The binder covered a long surface of an NADH-quinone oxidoreductase from Chloroflexota, running from a set of strands, across a helix, to loops near the end of the target chain.

Target sequence: MPVQALTGAELAERLNQGVPASVERWEGGVVWVEPSKVEDVARFLRDDSSLDFQFLNAISAIDFIEYFDVVYHLTSFRLQHTAVIKTRLHGRESLSVPSVYHVWQGADFQEREVWDLMGVEFQGHPNMKRIMLWEGFEGHPLRKDFL

Starting design, a 65-residue minibinder with two helices: DEKKKKKRKLKKKLIKKYKLKIIILYLFNYLFQQYAGKSKKIIILIFSLYIELMFYVETNFKIEE

Here is the predicted structure of the unmutated complex.
Amino acid sequence: MPVQALTGAELAERLNQGVPASVERWEGGVVWVEPSKVEDVARFLRDDSSLDFQFLNAISAIDFIEYFDVVYHLTSFRLQHTAVIKTRLHGRESLSVPSVYHVWQGADFQEREVWDLMGVEFQGHPNMKRIMLWEGFEGHPLRKDFL
Amino acid sequence: DEKKKKKRKLKKKLIKKYKLKIIILYLFNYLFQQYAGKSKKIIILIFSLYIELMFYVETNFKIEE
Repeated sequence: MPVQALTGAELAERLNQGVPASVERWEGGVVWVEPSKVEDVARFLRDDSSLDFQFLNAISAIDFIEYFDVVYHLTSFRLQHTAVIKTRLHGRESLSVPSVYHVWQGADFQEREVWDLMGVEFQGHPNMKRIMLWEGFEGHPLRKDFL
Repeated sequence: DEKKKKKRKLKKKLIKKYKLKIIILYLFNYLFQQYAGKSKKIIILIFSLYIELMFYVETNFKIEE
């Protein structure tokens, strides 16, 4: 039987069952999750035997001016499927979301990069310091209002 | 004036780096979808290629004060 891609609707259903009230919405292949639930969602995605997302491809952020989306790209090599999870942070100040450092070690430098360049803080990350820019640099240069 | 010019150059370099990372992600997803369920050997090669390309981007777009 060929490997089937997970739809956003299917993934949302599994997430709401495994982490109650975690899904805000889905569209196509993408699911948006409640920011406070991100670590629990990450752990469920990694640990559930039917999802088995052992690899974090990337963390990024998108500046939509009035809010930011933090984007997680995930792969399961064992089940040969991928997923895109997003969480939406409103405003432009004091943006934070729980770290997924303890779920995927690959989040270490990627969370630092997102904080460095976009200004989203990851709560509980063990070393939230700039990684791309030098110590003492002011601001977050990939923000739309930088300059 | 000089300060602003330096910041614009920095932002351009960072945008270029992020565009390359996005292209690499799309390439990975495309190849993964083409070969998922068909060959473990090819899936391993796709993963290795992804890792090598990301490493290239991380090491060739350094930012200095």

Along the binder's first helix, Leu10 and Leu14 lay against nonpolar target residues, Lys17 and Lys21 formed salt bridges with target Glu113, and Leu25, Phe28 and Phe32 crossed the strands. The second helix covered target Phe55 and Phe77. All structures were computed, and every effect on binding described here came from calculation rather than experiment.

Mutating leucine 14 to arginine and isoleucine 51 to valine was predicted to make the binder far less potent than the starting design. Binder Leu14 had rested against target Leu117, Pro141 and Leu142, whereas Ile51 only grazed target Phe55. The variant could not be placed reliably. A charge in that nonpolar patch was a plausible cause, although the mutations were not separated.

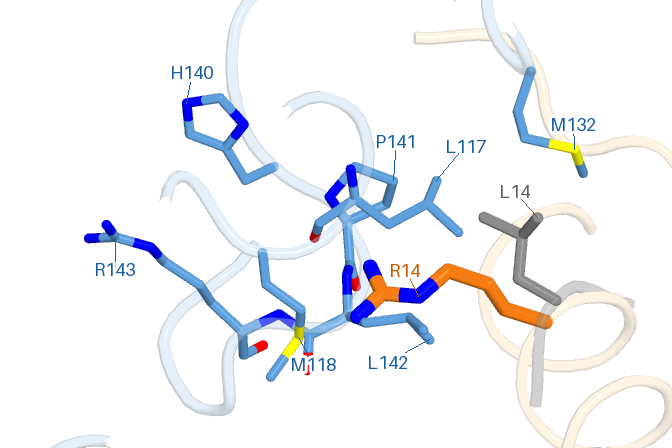
Leucine 14 to arginine, overlaid on the earlier pose near target Leu117, Pro141 and Leu142, with the old side chain gray, the new one orange and target residues blue. In every panel, a dashed line is a polar contact in that particular model; the text counts only contacts that most of the models share.

With arginine 8 to proline, leucine 10 to valine, leucine 14 to isoleucine and isoleucine 63 to threonine, predicted binding strength fell sharply. No dependable complex emerged. Binder Arg8 had contacted target Leu147, and Leu10 had met target Leu133 and Phe137. Proline disrupts helices and beta-branched residues suit them less than leucine, so the first helix may have been compromised.

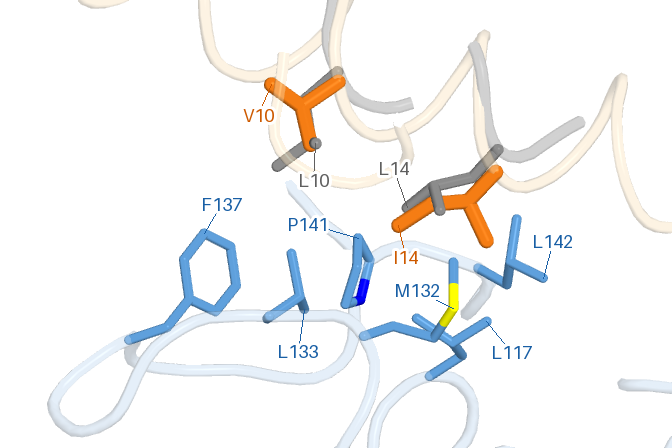
Leucine 14 to isoleucine and leucine 10 to valine, overlaid on the earlier pose near target Leu117, Leu133 and Phe137.

Taken together, glutamine 33 to asparagine and isoleucine 63 to valine appeared to favor binding in the model, and both were kept. The new side chains made only glancing contacts, so the benefit may have been indirect. Elsewhere, binder Ile15 gained packing against target Leu142, and binder Lys11 and Asn29 formed hydrogen bonds to the target's Phe146 backbone and Thr82, respectively.

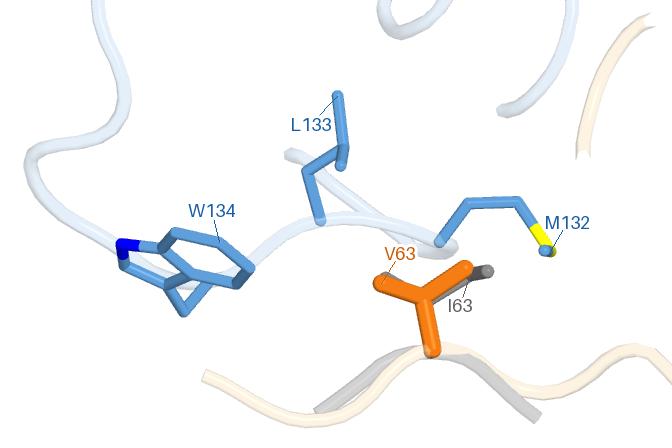
Isoleucine 63 to valine beside target Met132, Leu133 and Trp134.

Phenylalanine 32 to lysine with lysine 62 to arginine was expected to leave the binder much less potent than the best design so far. Binder Phe32 had nestled among target Thr75, Phe77, Gln80, His81 and Thr82, while binder Lys62 had no consistent partner. Replacing the ring with a charged chain seemed the likelier cause, but no trustworthy structure was available to check.

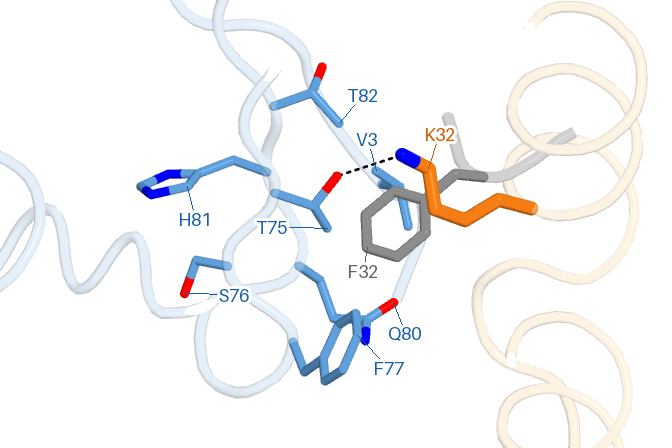
Phenylalanine 32 to lysine near target Thr75, Phe77 and Gln80.

For the leucine 10 to glutamate variant, computed binding strength dropped steeply. The leucine's packing against target Leu133 and Phe137 disappeared, and the glutamate found no lasting contact, presumably because a carboxylate prefers water to a hydrophobic surface.

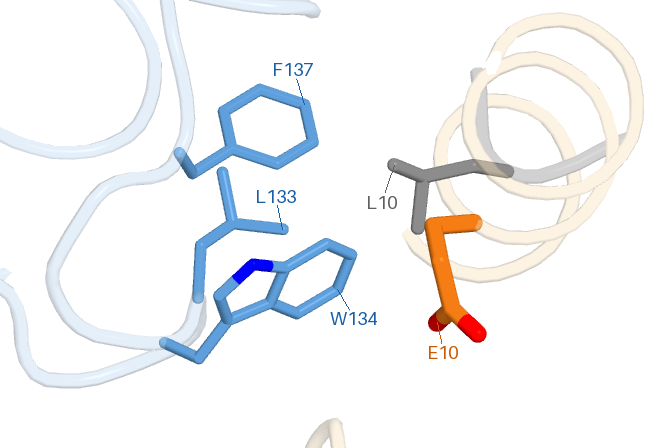
Leucine 10 to glutamate near target Leu133, Trp134 and Phe137.

On its own, lysine 7 to arginine was predicted to favor binding, and it was carried forward. The arginine retained packing against target Phe146 and Leu147 and added hydrogen bonds to the backbone of target Glu138 and Leu147. Its broad guanidinium group probably bridged acceptors that lysine's single amine could not.

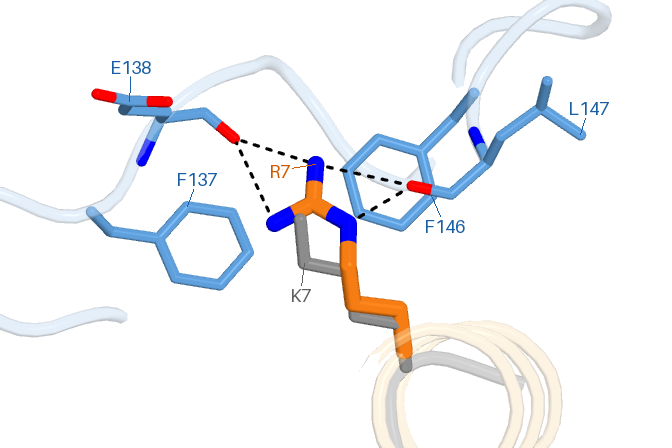
Lysine 7 to arginine among target Glu138, Phe146 and Leu147.

Combining leucine 10 to asparagine, lysine 21 to isoleucine, tyrosine 35 to glutamate and glutamate 65 to tyrosine rendered the modelled binder far less potent. Its position on the target was uncertain. Isoleucine could not reproduce Lys21's salt bridge to target Glu113 or its hydrogen bonds to target Gln110 and the Ile59 backbone, and asparagine made position 10 polar. Either loss could have contributed.

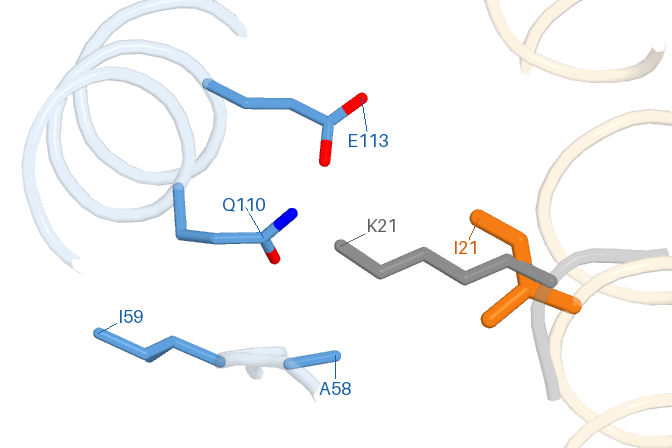
Lysine 21 to isoleucine, overlaid on the earlier pose near target Ile59, Gln110 and Glu113.

For phenylalanine 47 to lysine, predicted binding weakened. The lysine still lay against target Phe55 and Phe77, though a flexible chain probably matched those rings less well than another ring. Farther away, binder Arg7 and Lys21 lost their hydrogen bonds to the backbone of target Glu138 and Ile59, respectively.

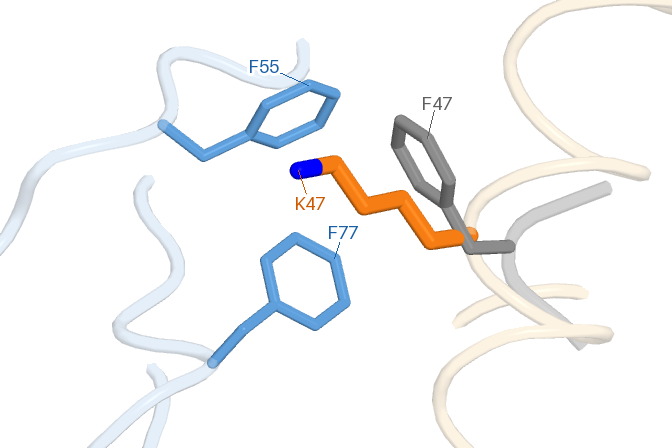
Phenylalanine 47 to lysine beside target Phe55 and Phe77.

As a pair, leucine 25 to tyrosine and phenylalanine 32 to methionine appeared to disfavor modelled binding strongly. The tyrosine formed a hydrogen bond to target His73 but gave up contact with target Ala58, and the methionine merely brushed target Thr75 and Gln80. The new bond apparently could not offset the lost packing.

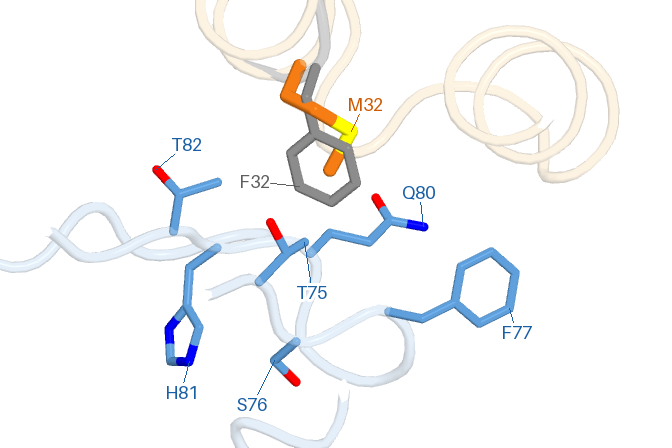
Phenylalanine 32 to methionine near target Thr75, Phe77 and Gln80.

Leucine 25 to asparagine, glycine 37 to glutamate, glutamate 58 to glutamine and glutamate 65 to lysine were together predicted to lower potency. Binder residue 25 kept target His73 but lost Asn57 and Ala58, and binder residue 37 lost its backbone hydrogen bond to target Gln80. These losses may have outweighed any relief from removing Glu58's negative charge beside target Glu113.

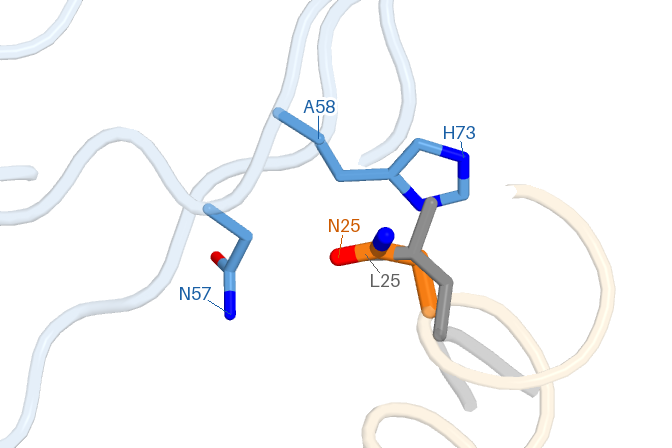
Leucine 25 to asparagine near target Asn57, Ala58 and His73.

For the leucine 10 to methionine variant, expected binding strength declined. Methionine met the same target residues, Leu133 and Phe137, so local contacts did not explain the result. Binder Arg7, Lys11 and Lys21 all lost interactions, suggesting a shift in how the helix sat.

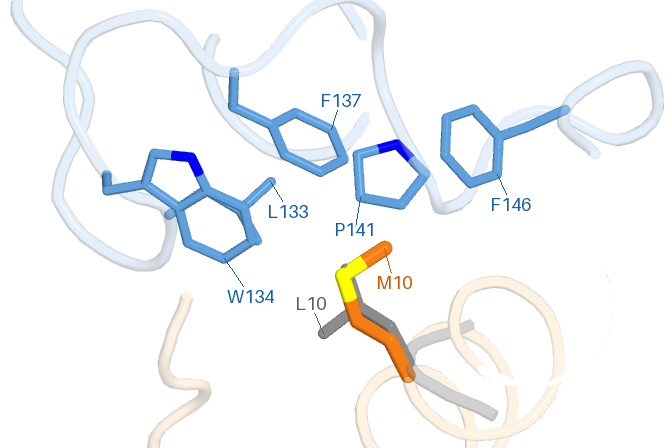
Leucine 10 to methionine near target Leu133, Phe137 and Pro141.

Collectively, asparagine 33 to lysine, isoleucine 43 to valine, glutamate 64 to glutamine and glutamate 65 to asparagine were computed to disfavor binding greatly. The shorter valine no longer reached target Phe77, and the lysine had no stable partner, while the binder's tail stayed against target Trp134. Binder Lys21 also lost hydrogen bonds, but no single mutation could be held responsible.

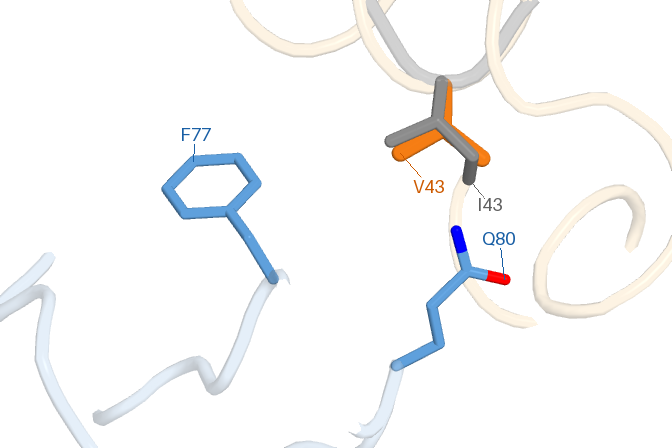
Isoleucine 43 to valine beside target Phe77 and Gln80.

Lysine 17 to tyrosine, phenylalanine 47 to lysine, glutamate 58 to arginine and glutamate 64 to histidine were predicted to make the binder more potent, and all four entered the best design so far. Binder Arg58 replaced a like-charge pairing with a salt bridge to target Glu113. Binder Tyr17 exchanged the lysine's salt bridge for a hydrogen bond to that glutamate and extended its packing to target Leu117. The histidine only skimmed target Trp134. Since Lys47 had been unfavorable alone, it was probably carried along by the other mutations.

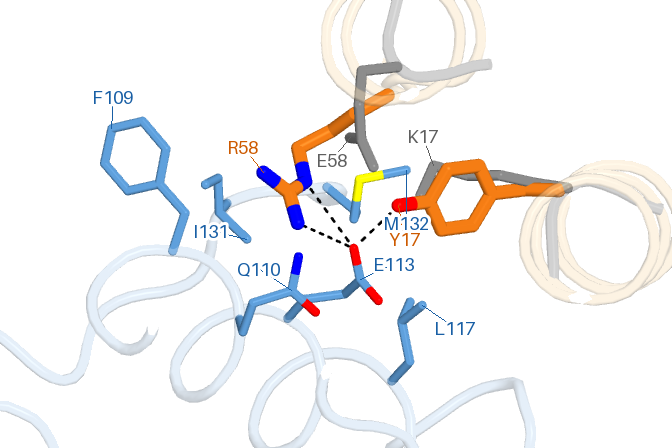
Lysine 17 to tyrosine and glutamate 58 to arginine around target Glu113, Leu117 and Met132.

With tyrosine 18 to isoleucine, leucine 25 to phenylalanine, asparagine 29 to arginine and histidine 64 to aspartate, predicted binding strength shrank drastically. No credible binding mode was found, leaving the cause uncertain. Binder Tyr18 had lain against target Ser60, Leu117 and Leu142 and formed a hydrogen bond to the target's Ala61 backbone, a double role that isoleucine could not fill.

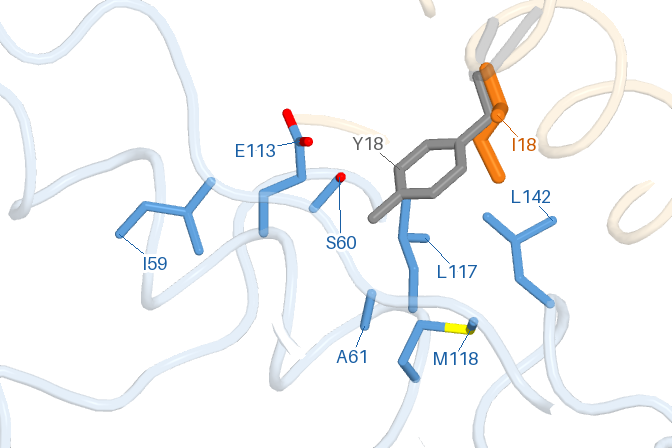
Tyrosine 18 to isoleucine, overlaid on the earlier pose near target Ser60, Ala61 and Leu117.

By itself, phenylalanine 32 to alanine appeared to disfavor binding in the calculation. The ring's contacts around target Thr75 and Phe77 gave way to a faint touch on target Val3, and binder Gly37 lost its hydrogen bond to target Gln80. A methyl group was presumably too small for this site.

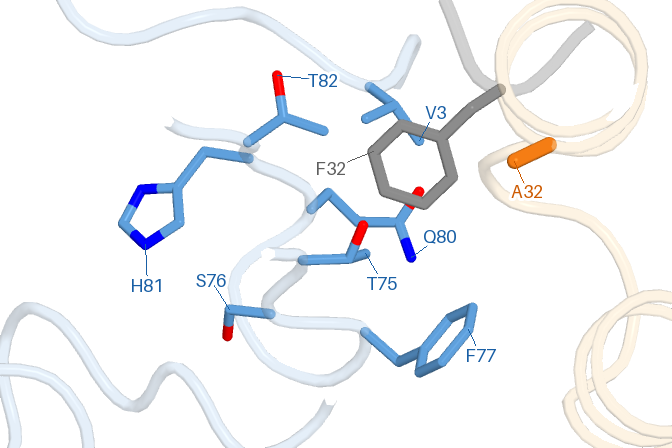
Phenylalanine 32 to alanine near target Val3, Thr75, Phe77 and Gln80.

Tyrosine 17 to glutamine was expected to render the binder less potent. Glutamine kept contact with target Met132 but lost target Glu113 and Leu117. This suggested that the tyrosine's ring and hydroxyl together suited a spot where charged and nonpolar surfaces met.

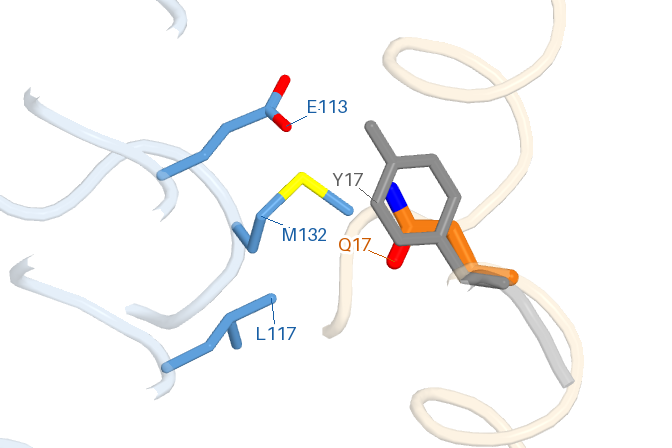
Tyrosine 17 to glutamine beside target Glu113, Leu117 and Met132.

For the isoleucine 43 to leucine variant, modelled binding strength persisted at about the same level. Leucine preserved the contact with target Phe77 and also reached target Gln80, so either isomer seemed large enough. Isoleucine was retained.

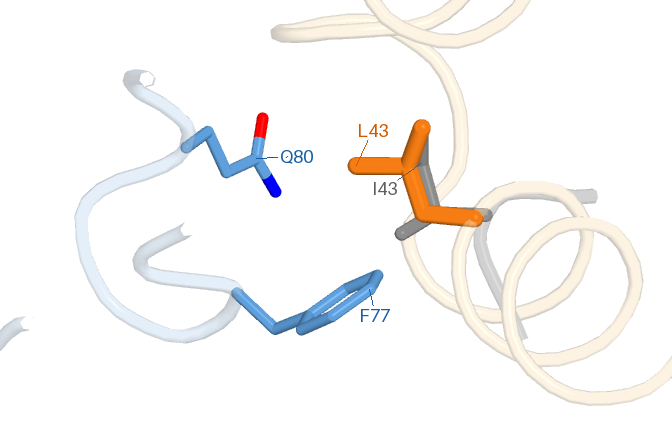
Isoleucine 43 to leucine beside target Phe77 and Gln80.

Taken alone, phenylalanine 61 to tyrosine was predicted to be roughly neutral for binding and was not adopted. Both rings made only marginal contact with target Met132, and the hydroxyl gained no target partner.

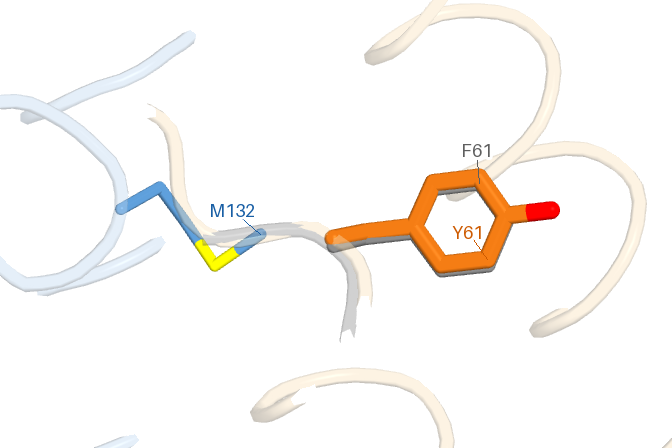
Phenylalanine 61 to tyrosine beside target Met132.

Lysine 4 to arginine with lysine 62 to arginine left the binder about equally potent in the model, and neither was kept. Binder Arg4 grazed target Leu147, while Arg62 maintained packing against target Met132 and added a hydrogen bond to the target's Ile131 backbone. That bond may have been too peripheral to matter.

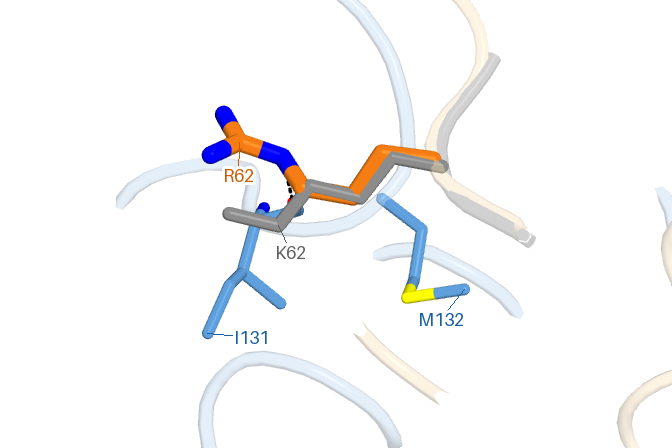
Lysine 62 to arginine beside target Ile131 and Met132.

The best design overall differed from the start in carrying Arg7, Tyr17, Asn33, Lys47, Arg58, Val63 and His64. It was predicted to bind far better than the starting design, with a confidently modelled interface.

Final sequence: DEKKKKRRKLKKKLIKYYKLKIIILYLFNYLFNQYAGKSKKIIILIKSLYIELMFYVRTNFKVHE

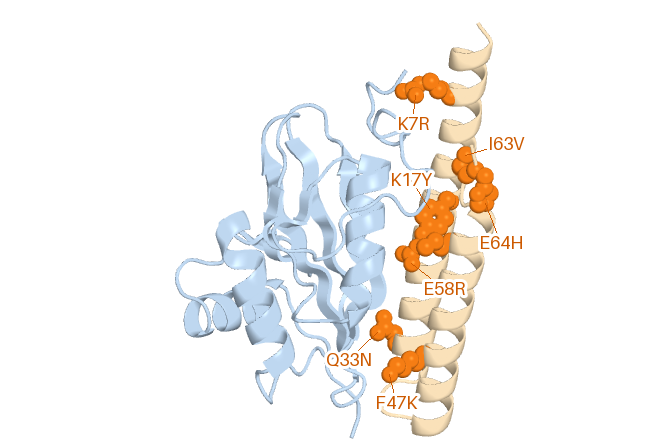
The final complex, with the target pale blue, the binder pale orange and side chains that differ from the start as orange spheres.

The predictions favored a binder that combined nonpolar packing at both ends of its first helix with polar contacts in the middle. Against the target's terminal loops, they preferred arginine at binder position 7 for backbone hydrogen bonds, and leucine at 10 over methionine or, especially, glutamate. Over the strands, they preferred phenylalanine at 32, and also at 47 when that position was tested alone, while isoleucine or leucine served at 43. Around target Glu113, the favored arrangement was binder Tyr17 with positive charges at 21 and 58. Support for those charges, and for keeping binder Leu14, Tyr18, Leu25 and Gly37, rested only on contacts and combined mutations. The predictions argued against charge in the nonpolar patch at 10 and against smaller side chains at 17 and 32. More tentatively, they discouraged charge at 14, proline in the first helix and an acidic residue facing target Glu113.